User: The target is a SET domain-containing protein from Geminigeraceae.

Target sequence: MSGESRLDMDLLVAKSLLPGAGMGLFASRDFMEGETICRYESPLGTLTTKEAMQLEDKSFLMRLGPQKYIDLKNFPEVKARYINDCRQADRHNVRFQKKPDDGYADVIATRVIHSGEELYVDYGRLYWFGSKTLPSKLAVRSED

Starting minibinder: QKLTEDEENEINYFLLKKLSKKYKKLIKKLKSKGASEEIIEIAKEARQFIRSLIKLLSHTKMN

Co-folded model of the target and the binder:
């Protein structure tokens, strides 16, 4: 972890604490419950449903609403793209507040987040239905 | 009592999967009954569109 840049920004991109997740997004200061942290916003604006359907890699695709999607695949400078989903509801500490008319989603703290904590958001269960590991399969096997 | 957005999206996903399977069966019936190539192709295009929607739903951050 880069300690040198810890307080020069509100947020730090660093290796995620989640095994196998690659990079994650960390708080570099405290955030209060309800505070707007950053935006899930593309410099290119939004995509229509047809455009979103044609993407080969949808890993960074978010639906804002009818005919409005955001893709951040080609924008590594947008910090919101690094927010991981830990798939544990009691550890989620941010949510997306979608603003389809404005073309972005705000990232909102759902509780106090202390400096040094990794941000976790709920992507929605369908995101994981396209992966090799499904939440329902894991829940049944692990805690029966 | 009201369905969450997550629950509605999951219902939509599985409804689309069911519809895709129904189109697969329809295409087989149309071929076996000697339907025109044009009608069979329209059904195939409709099914491909449905499958593209399924892929969109299962790879997108929806919350």
């Amino acid at each position: 972890m880069s300690g040198e840049s810890r307080l020069d920004m509100d947020l730090l991109v660093a290796k995620s604490l989640l095994p196998g997740a690659g990079m994650g997004l960390f708080a570099s200061r405290d955030f209060m419950e309800g505070e707007t942290i950053c935006r899930y916003e593309s410099p290119l604006g939004t995509l229509t449903t047809k455009e979103a359907m044609q993407l080969e890699d949808k890993s960074f695709l978010m639906r804002l609403g009818p005919q409005k999607y955001i893709d951040l695949k080609n924008f590594p400078e947008v910090k919101a793209r690094y927010i991981n989903d830990c798939r544990q509801a009691d550890r989620h500490n941010v949510r997306f507040q979608k603003k389809p008319d404005d073309g972005y989603a705000d990232v909102i703290a759902t509780r106090v987040i202390h400096s040094g904590e990794e941000l976790y958001v709920d992507y929605g269960r369908l995101y994981w239905f396209g992966s090799k590991t499904l939440p329902s399969k894991l829940a049944v096997r692990s805690e029966d | 009592q009201k369905l969450t957005e997550d629950e509605e999206n999951e219902i939509n996903y599985f409804l689309l999967k069911k519809l895709s399977k129904k189109y697969k069966k329809l295409i087989k019936k149309l071929k076996s009954k000697g339907a025109s190539e044009e009608i069979i192709e329209i059904a195939k295009e409709a099914r491909q569109f449905i499958r593209s929607l399924i892929k969109l739903l299962s790879h997108t951050k929806m919350n």

Expert: Every structure and binding effect discussed here is computed, not measured.

User: The first design changes the binder's F to D at position 49, L to M at 53 and T to V at 60. F49 and L53, in helix 2, touch target M53, while loop residue T60 touches target L61, M62, R63 and Y69. What happens?

Expert: The combination is predicted to impair binding, so the starting design remains the reference. No reliable pose emerges. A charged aspartate may suit the target's greasy M53 poorly, but no replacement is tested alone.

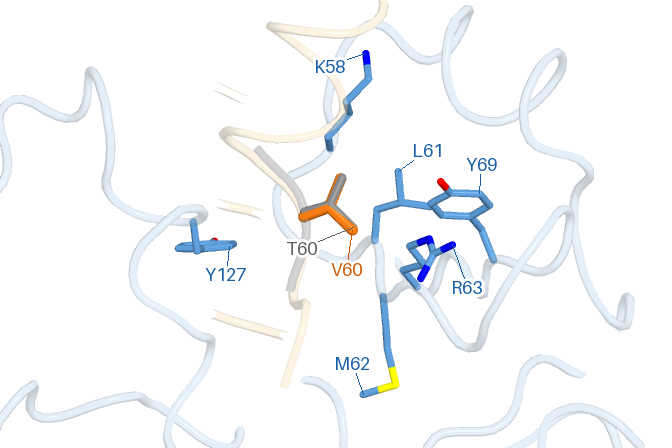
T to V at 60 near target L61, R63 and Y69, with the old side chain gray, the new one orange and target residues blue. Here and below, any dashes link polar atoms that lie close in one sampled model; the description keeps to bonds found in a majority of the models.

User: What about L to I at position 56? Binder L56, in helix 2, nestles among target A52, M53, K58 and Y69.

Expert: This is predicted to impair binding severely, and the binder cannot be placed with confidence. Isoleucine is just as hydrophobic but branches closer to the backbone, which suggests that shape matters here.

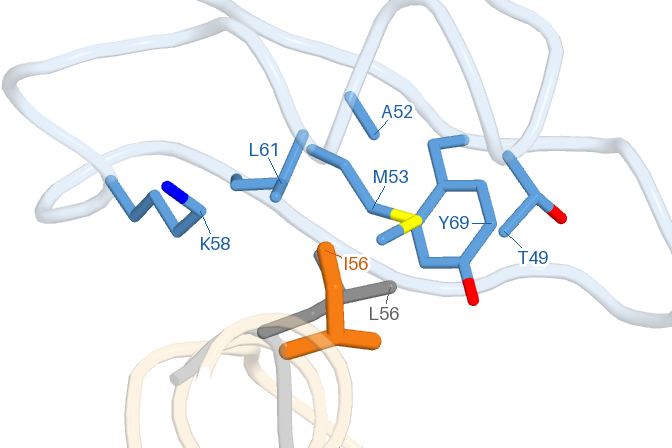
L to I at 56 among target A52, M53, K58 and Y69.

User: Suppose L to I at 56 comes with E to T at 10 and Y to L at 13. In helix 1, binder E10 forms a salt bridge with target R125 and touches L126, and binder Y13 lies against target L126 and F129.

Expert: Binding is again predicted to be greatly impaired, with no dependable pose. The isoleucine could account for that alone, so little can be said about the other two.

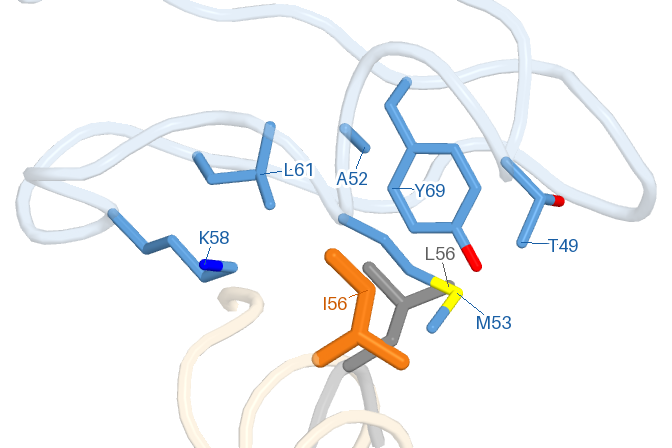
L to I at 56, with target T49, M53, L61 and Y69.

User: And Y to V at position 13, L to I at 57 and H to D at 59? Y13 meets target L126 and F129, L57 grazes target L126, and H59 touches target K58 and G130.

Expert: Together they are predicted to impair binding. Losing the large ring at 13 may contribute, though the pose is too uncertain to tell.

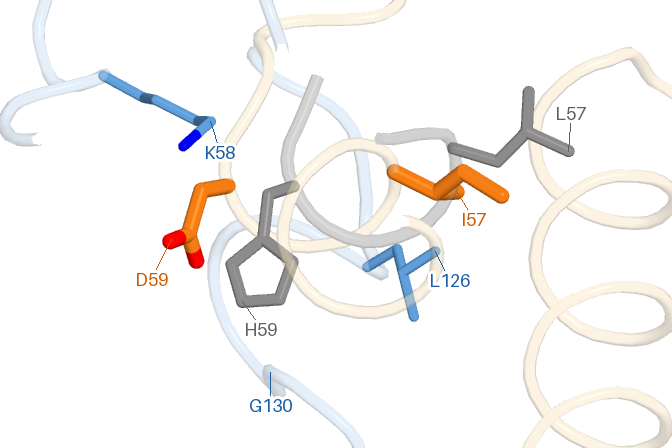
H to D at 59 and L to I at 57 near target K58, L126 and G130.

User: How does M to W at position 62 fare? Binder M62, in the terminal loop, touches target R63, and its backbone hydrogen-bonds to target K98 and Y123.

Expert: Predicted binding is about the same, so the replacement is not kept. Tryptophan preserves those contacts and also reaches target L126. This position probably works mainly through its backbone.

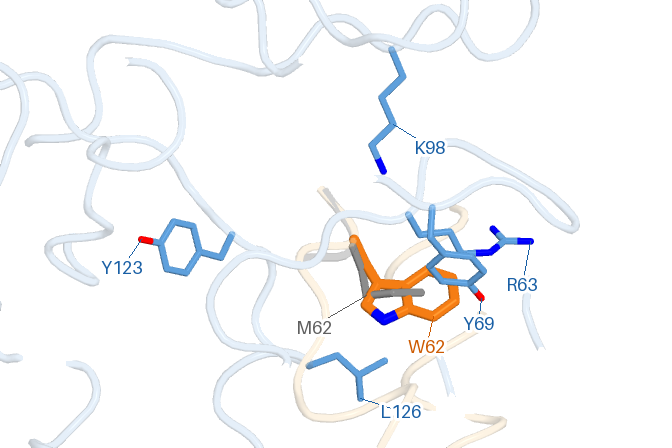
M to W at 62 beside target R63, K98, Y123 and L126.

User: Consider L to Q at position 53, H to F at 59 and K to M at 61. L53 touches target M53, and H59 target K58 and G130. Binder K61 hydrogen-bonds to the target backbone at S59, L61 and R63 and rests against target M62, Y123 and Y127.

Expert: A large impairment of binding is predicted, without a trustworthy pose. Methionine lacks lysine's hydrogen-bonding tip, and glutamine makes a hydrophobic contact polar. Either might be costly.

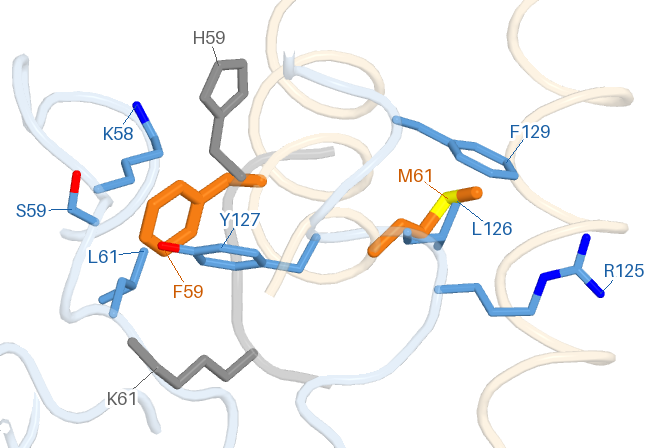
K to M at 61 and H to F at 59, overlaid on the reference pose near target K58, S59 and Y127.

User: What does E to I at position 10 do alone? The glutamate pairs with target R125 and touches L126.

Expert: It is predicted to improve binding, and this design becomes the reference. I10 lies against target R125 and L126, binder D6 takes up a salt bridge to R125, and binder K61 gains a hydrogen bond to target Y40. Isoleucine likely suits the leucine and the arginine's hydrocarbon stem, while D6 satisfies the charge.

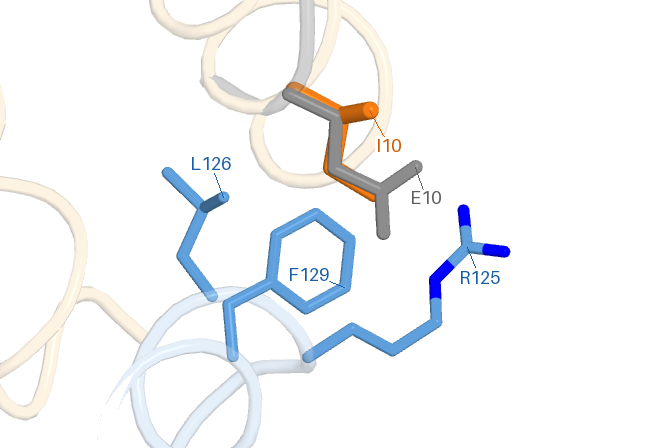
E to I at 10 beside target R125, L126 and F129.

User: Now take E to I at position 7, N to L at 9 and I to Q at 10. E7 skims target R125, N9 touches target L126, and I10 contacts both.

Expert: This set is predicted to impair binding. I7 has no stable contact, L9 only brushes L126, and Q10 keeps L126 but loses R125. The bonds from binder D6 to R125 and K61 to Y40 vanish, although binder N63 gains one to the backbone of target D122. Giving up the hydrophobic isoleucine plausibly undoes the previous gain.

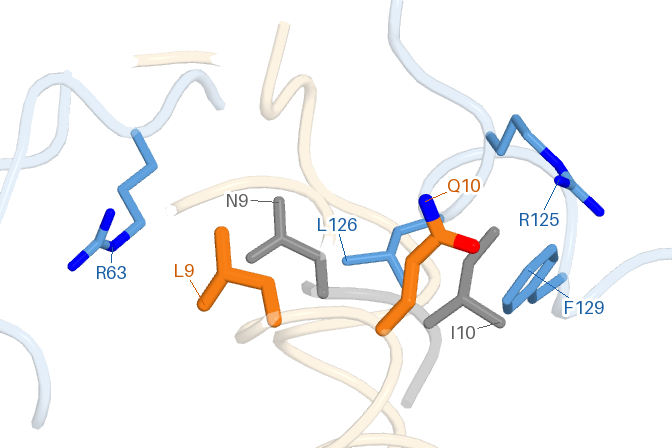
I to Q at 10 and N to L at 9 near target R63, R125 and L126.

User: What of F to L at position 49, S to W at 58 and K to I at 61? F49 touches target M53. S58 touches target F129 and shares a backbone hydrogen bond with G130. K61 has its wide network, now including target Y40.

Expert: They are predicted to impair binding sharply, and no pose is convincing. Tryptophan may crowd the serine's site, and isoleucine cannot make lysine's side-chain hydrogen bonds.

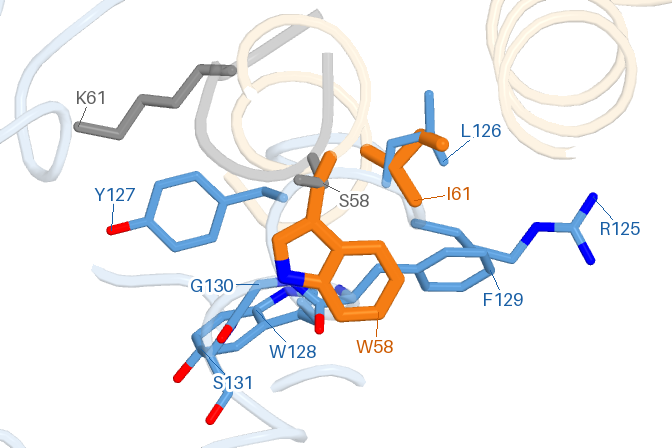
K to I at 61 and S to W at 58, overlaid on the reference pose near target Y127, F129 and G130.

User: How about K to V at position 55, H to N at 59 and M to T at 62? K55 grazes target K58, H59 touches target K58 and G130, and binder M62 leans on target R63.

Expert: These are predicted to improve binding, and all three enter the reference. V55 has no lasting contact, N59 keeps K58, and T62 leaves R63 but retains its backbone bonds. Binder I10 now reaches target F129, and binder S52 target M53. Smaller side chains may let the helices settle closer, but no single replacement can be credited.

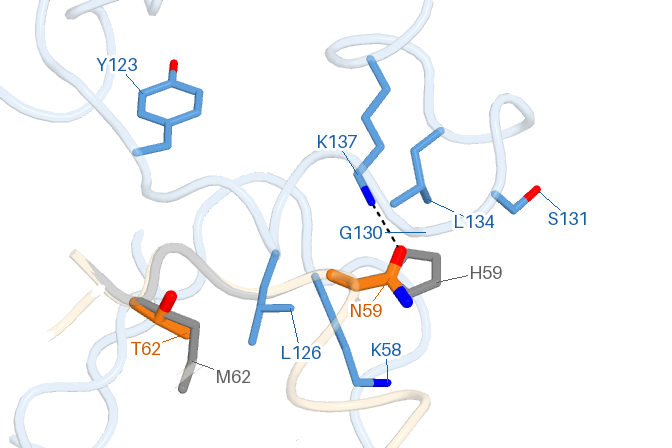
H to N at 59 and M to T at 62 near target K58, Y123 and G130.

User: Another design has D to I at position 6, Y to F at 13 and L to P at 56. D6 bonds to target R125, Y13 touches target L126 and F129, and L56 sits by target M53 and Y69.

Expert: The prediction is heavily impaired binding, with the pose unresolved. Proline probably disrupts helix 2, and isoleucine cannot form the salt bridge to R125.

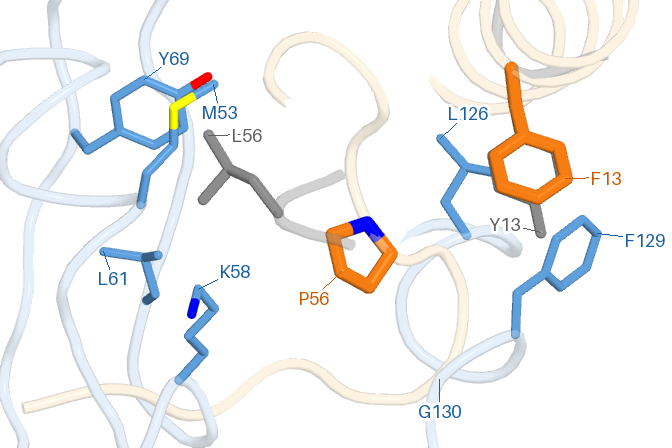
L to P at 56 and Y to F at 13, overlaid on the reference pose near target M53, Y69 and F129.

User: What follows from E to D at position 5, E to G at 7 and L to I at 57? E5 forms a salt bridge with target K98, E7 skims target R125, and L57 lightly brushes target R63, Y69 and L126.

Expert: Binding is predicted to be impaired. D5 and G7 make no steady contact, and the I10 contact with target F129 and S52 contact with target M53 are lost, although I57 settles against target L126. Aspartate may be too short to reach K98, and glycine may loosen helix 1.

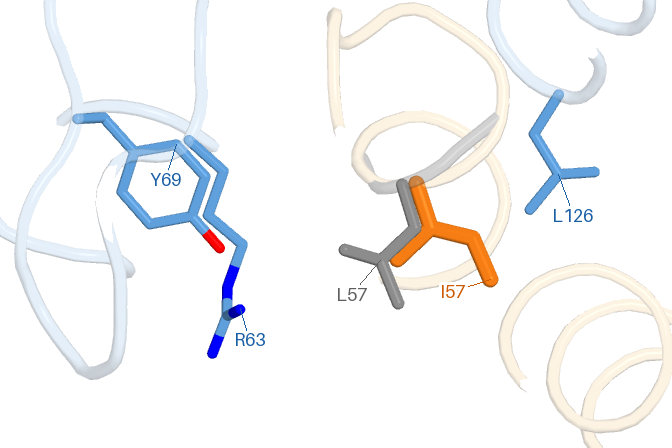
L to I at 57 beside target R63, Y69 and L126.

User: And E to H at position 7, Y to W at 13 and F to L at 49? E7 just reaches target R125, Y13 touches target L126 and F129, and F49 target M53.

Expert: This design is predicted to impair binding greatly. All three new residues keep the same partners, so their contacts do not explain it. Elsewhere, binder F14 loses target F129 and binder K61 loses target Y40, perhaps because the bulkier tryptophan shifts the fit.

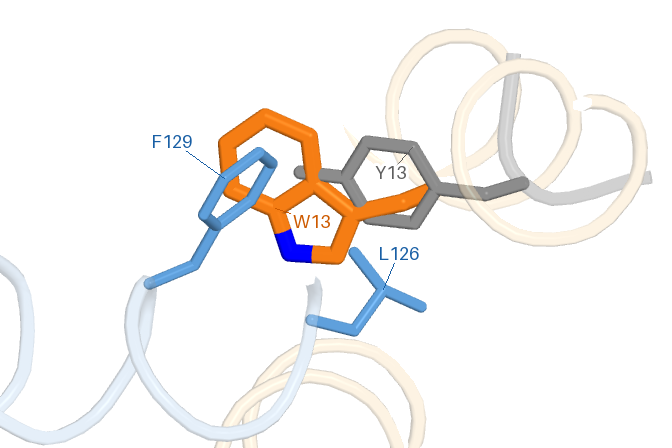
Y to W at 13 beside target L126 and F129.

User: Suppose Y to W at 13 comes instead with L to R at 56 and N to T at 63. L56 occupies its niche by target M53 and Y69. Binder N63 hydrogen-bonds to target D122 and the Y123 backbone and touches G124.

Expert: Severely impaired binding is predicted here too, and the binder's placement is uncertain. Arginine brings length and charge to a site that seems to need leucine's shape, though the other replacements may contribute.

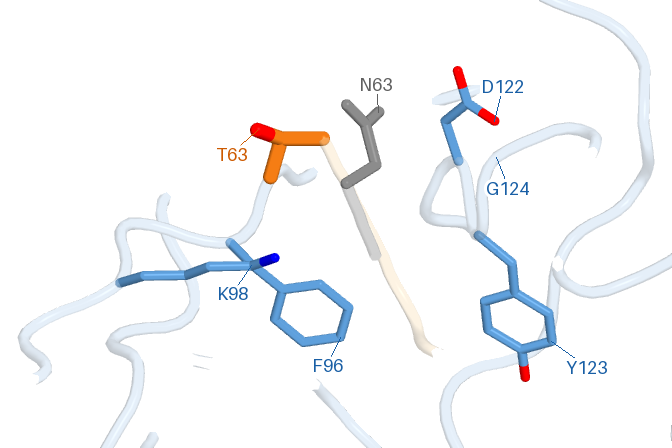
N to T at 63 near target D122, Y123 and G124.

User: What about only S to M at position 58? The serine touches target F129 and bonds to G130 through its backbone.

Expert: That is predicted to impair binding. Methionine still touches F129, but the G130 bond disappears, as does the bond from binder K61 to target Y40. A long side chain probably holds the two backbones apart.

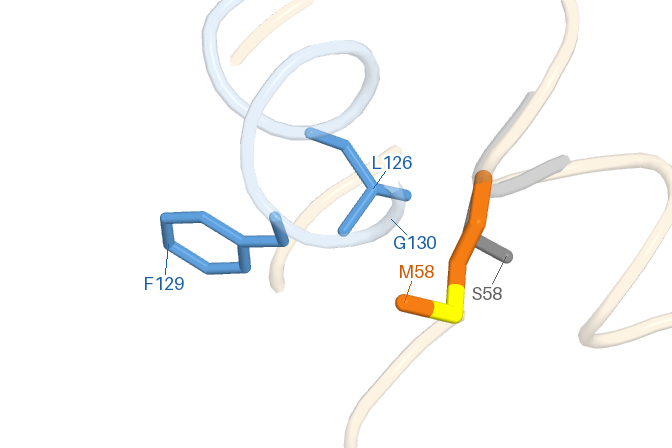
S to M at 58 beside target L126, F129 and G130.

User: Take N to E at position 9, F to I at 14 and L to W at 56. N9 touches target L126, F14 target F129, and L56 target A52, M53, K58 and Y69.

Expert: These are predicted to impair binding drastically, leaving no credible pose. Tryptophan may overfill the leucine's niche, but its effect cannot be separated from the others.

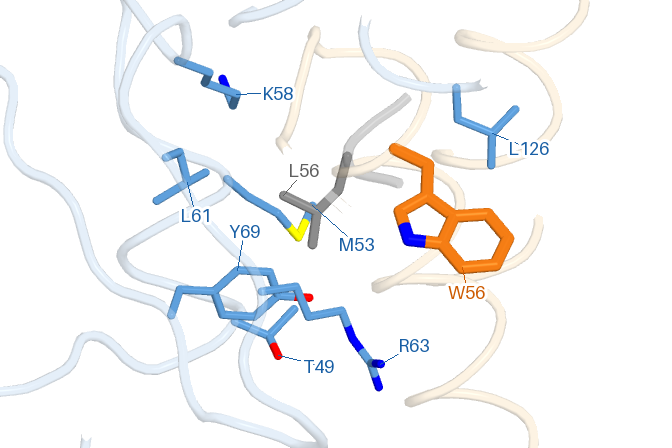
L to W at 56 among target M53, K58, L61 and Y69.

User: How do D to E at position 6, N to L at 9 and T to V at 60 fare? D6 has a salt bridge and a hydrogen bond with target R125, N9 touches target L126, and T60 target L61, M62, R63 and Y69.

Expert: Binding is predicted to improve, making this the reference. E6 keeps only the bond to the R125 backbone, L9 moves onto target R63, and binder E5 forms a salt bridge with that arginine. V60 retains threonine's neighbours and adds a backbone bond to target Y127. Valine may better suit this largely hydrophobic patch, but V60 and L9 each also appear in a design that fares worse, so context seems to matter.

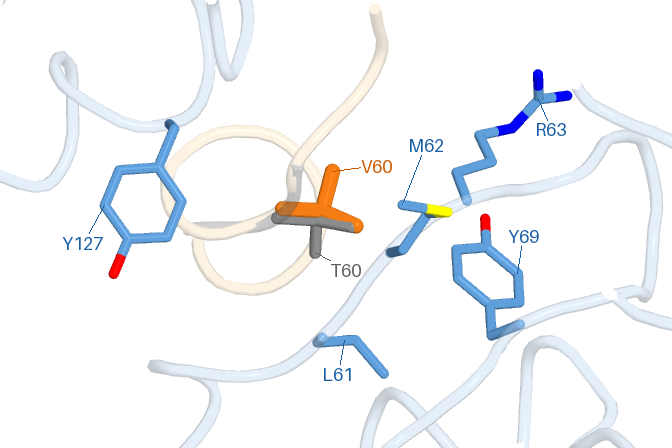
T to V at 60 among target L61, M62, R63, Y69 and Y127.

User: What about K to R at position 21, S to L at 52 and S to A at 58? K21 has no stable contact, S52 now only grazes target M53, and S58 meets target F129 and G130.

Expert: Predicted binding is essentially unchanged, and the reference stays. L52 rests on M53 without evident benefit. A58 keeps both F129 and the G130 bond, suggesting that smallness matters more than the hydroxyl.

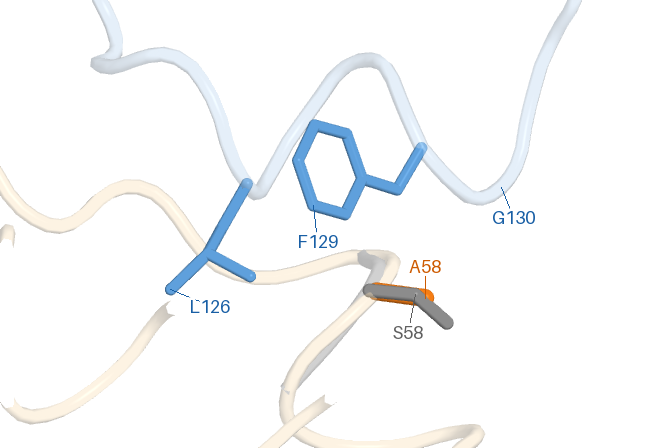
S to A at 58 beside target L126, F129 and G130.

User: And K to R at both 17 and 21, with S to A at 58? Neither lysine steadily contacts the target, and S58 has the same partners.

Expert: No appreciable change in binding is predicted, so none is adopted. R17 touches target A139, R21 skims target E143, and A58 preserves serine's contacts. These peripheral additions seem to offer little.

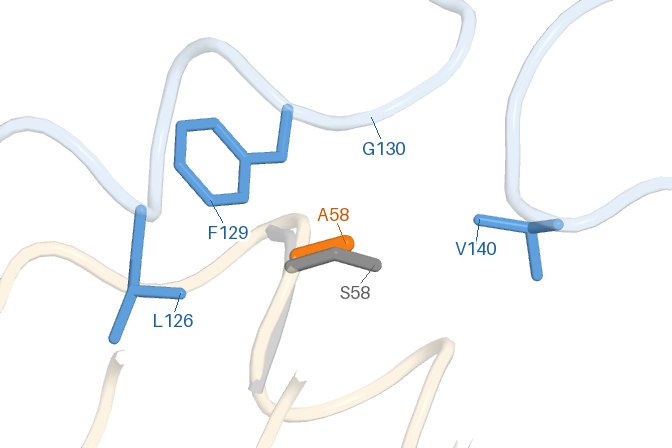
S to A at 58, with target F129, G130 and V140.

User: Which design is best overall?

Expert: The current reference, which is predicted to bind far better than the start. It carries D to E at 6, N to L at 9, E to I at 10, K to V at 55, H to N at 59, T to V at 60 and M to T at 62.

Its sequence: QKLTEEEELIINYFLLKKLSKKYKKLIKKLKSKGASEEIIEIAKEARQFIRSLIVLLSNVKTN

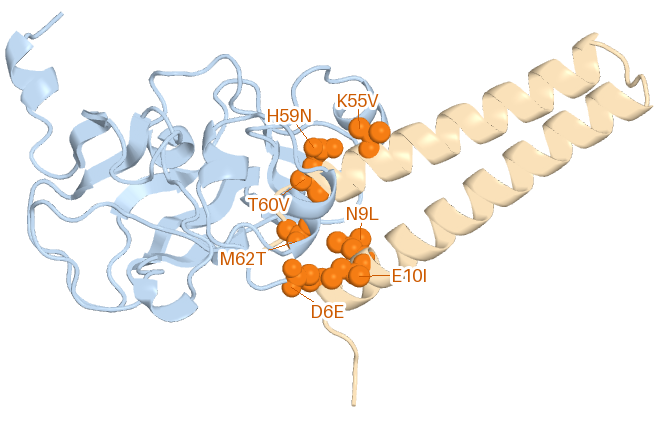
The final complex, with the target pale blue, the binder pale orange and side chains that differ from the start as orange spheres.

User: What does this target want from a binder?

Expert: The predictions favor a hydrophobic face on helix 1, with I10, Y13 and F14 covering target R125, L126 and F129, and acidic residues at 5 and 6 near target R63 and R125. On helix 2, they favor leucine at 56, nonpolar F49 and L53 against target M53, and serine or alanine at 58 beside target G130.

Binder residues 60 to 63 supply a run of backbone hydrogen bonds. The preferred loop has valine at 60, lysine at 61 reaching target Y40, and asparagine at 63 bonding to target D122, while 62 accepts varied side chains.

The clearest things to avoid are bulk at 58 and replacing L56, even with isoleucine. Every design that replaces Y13, F49 or K61 is also predicted to impair binding, though none tests those positions alone.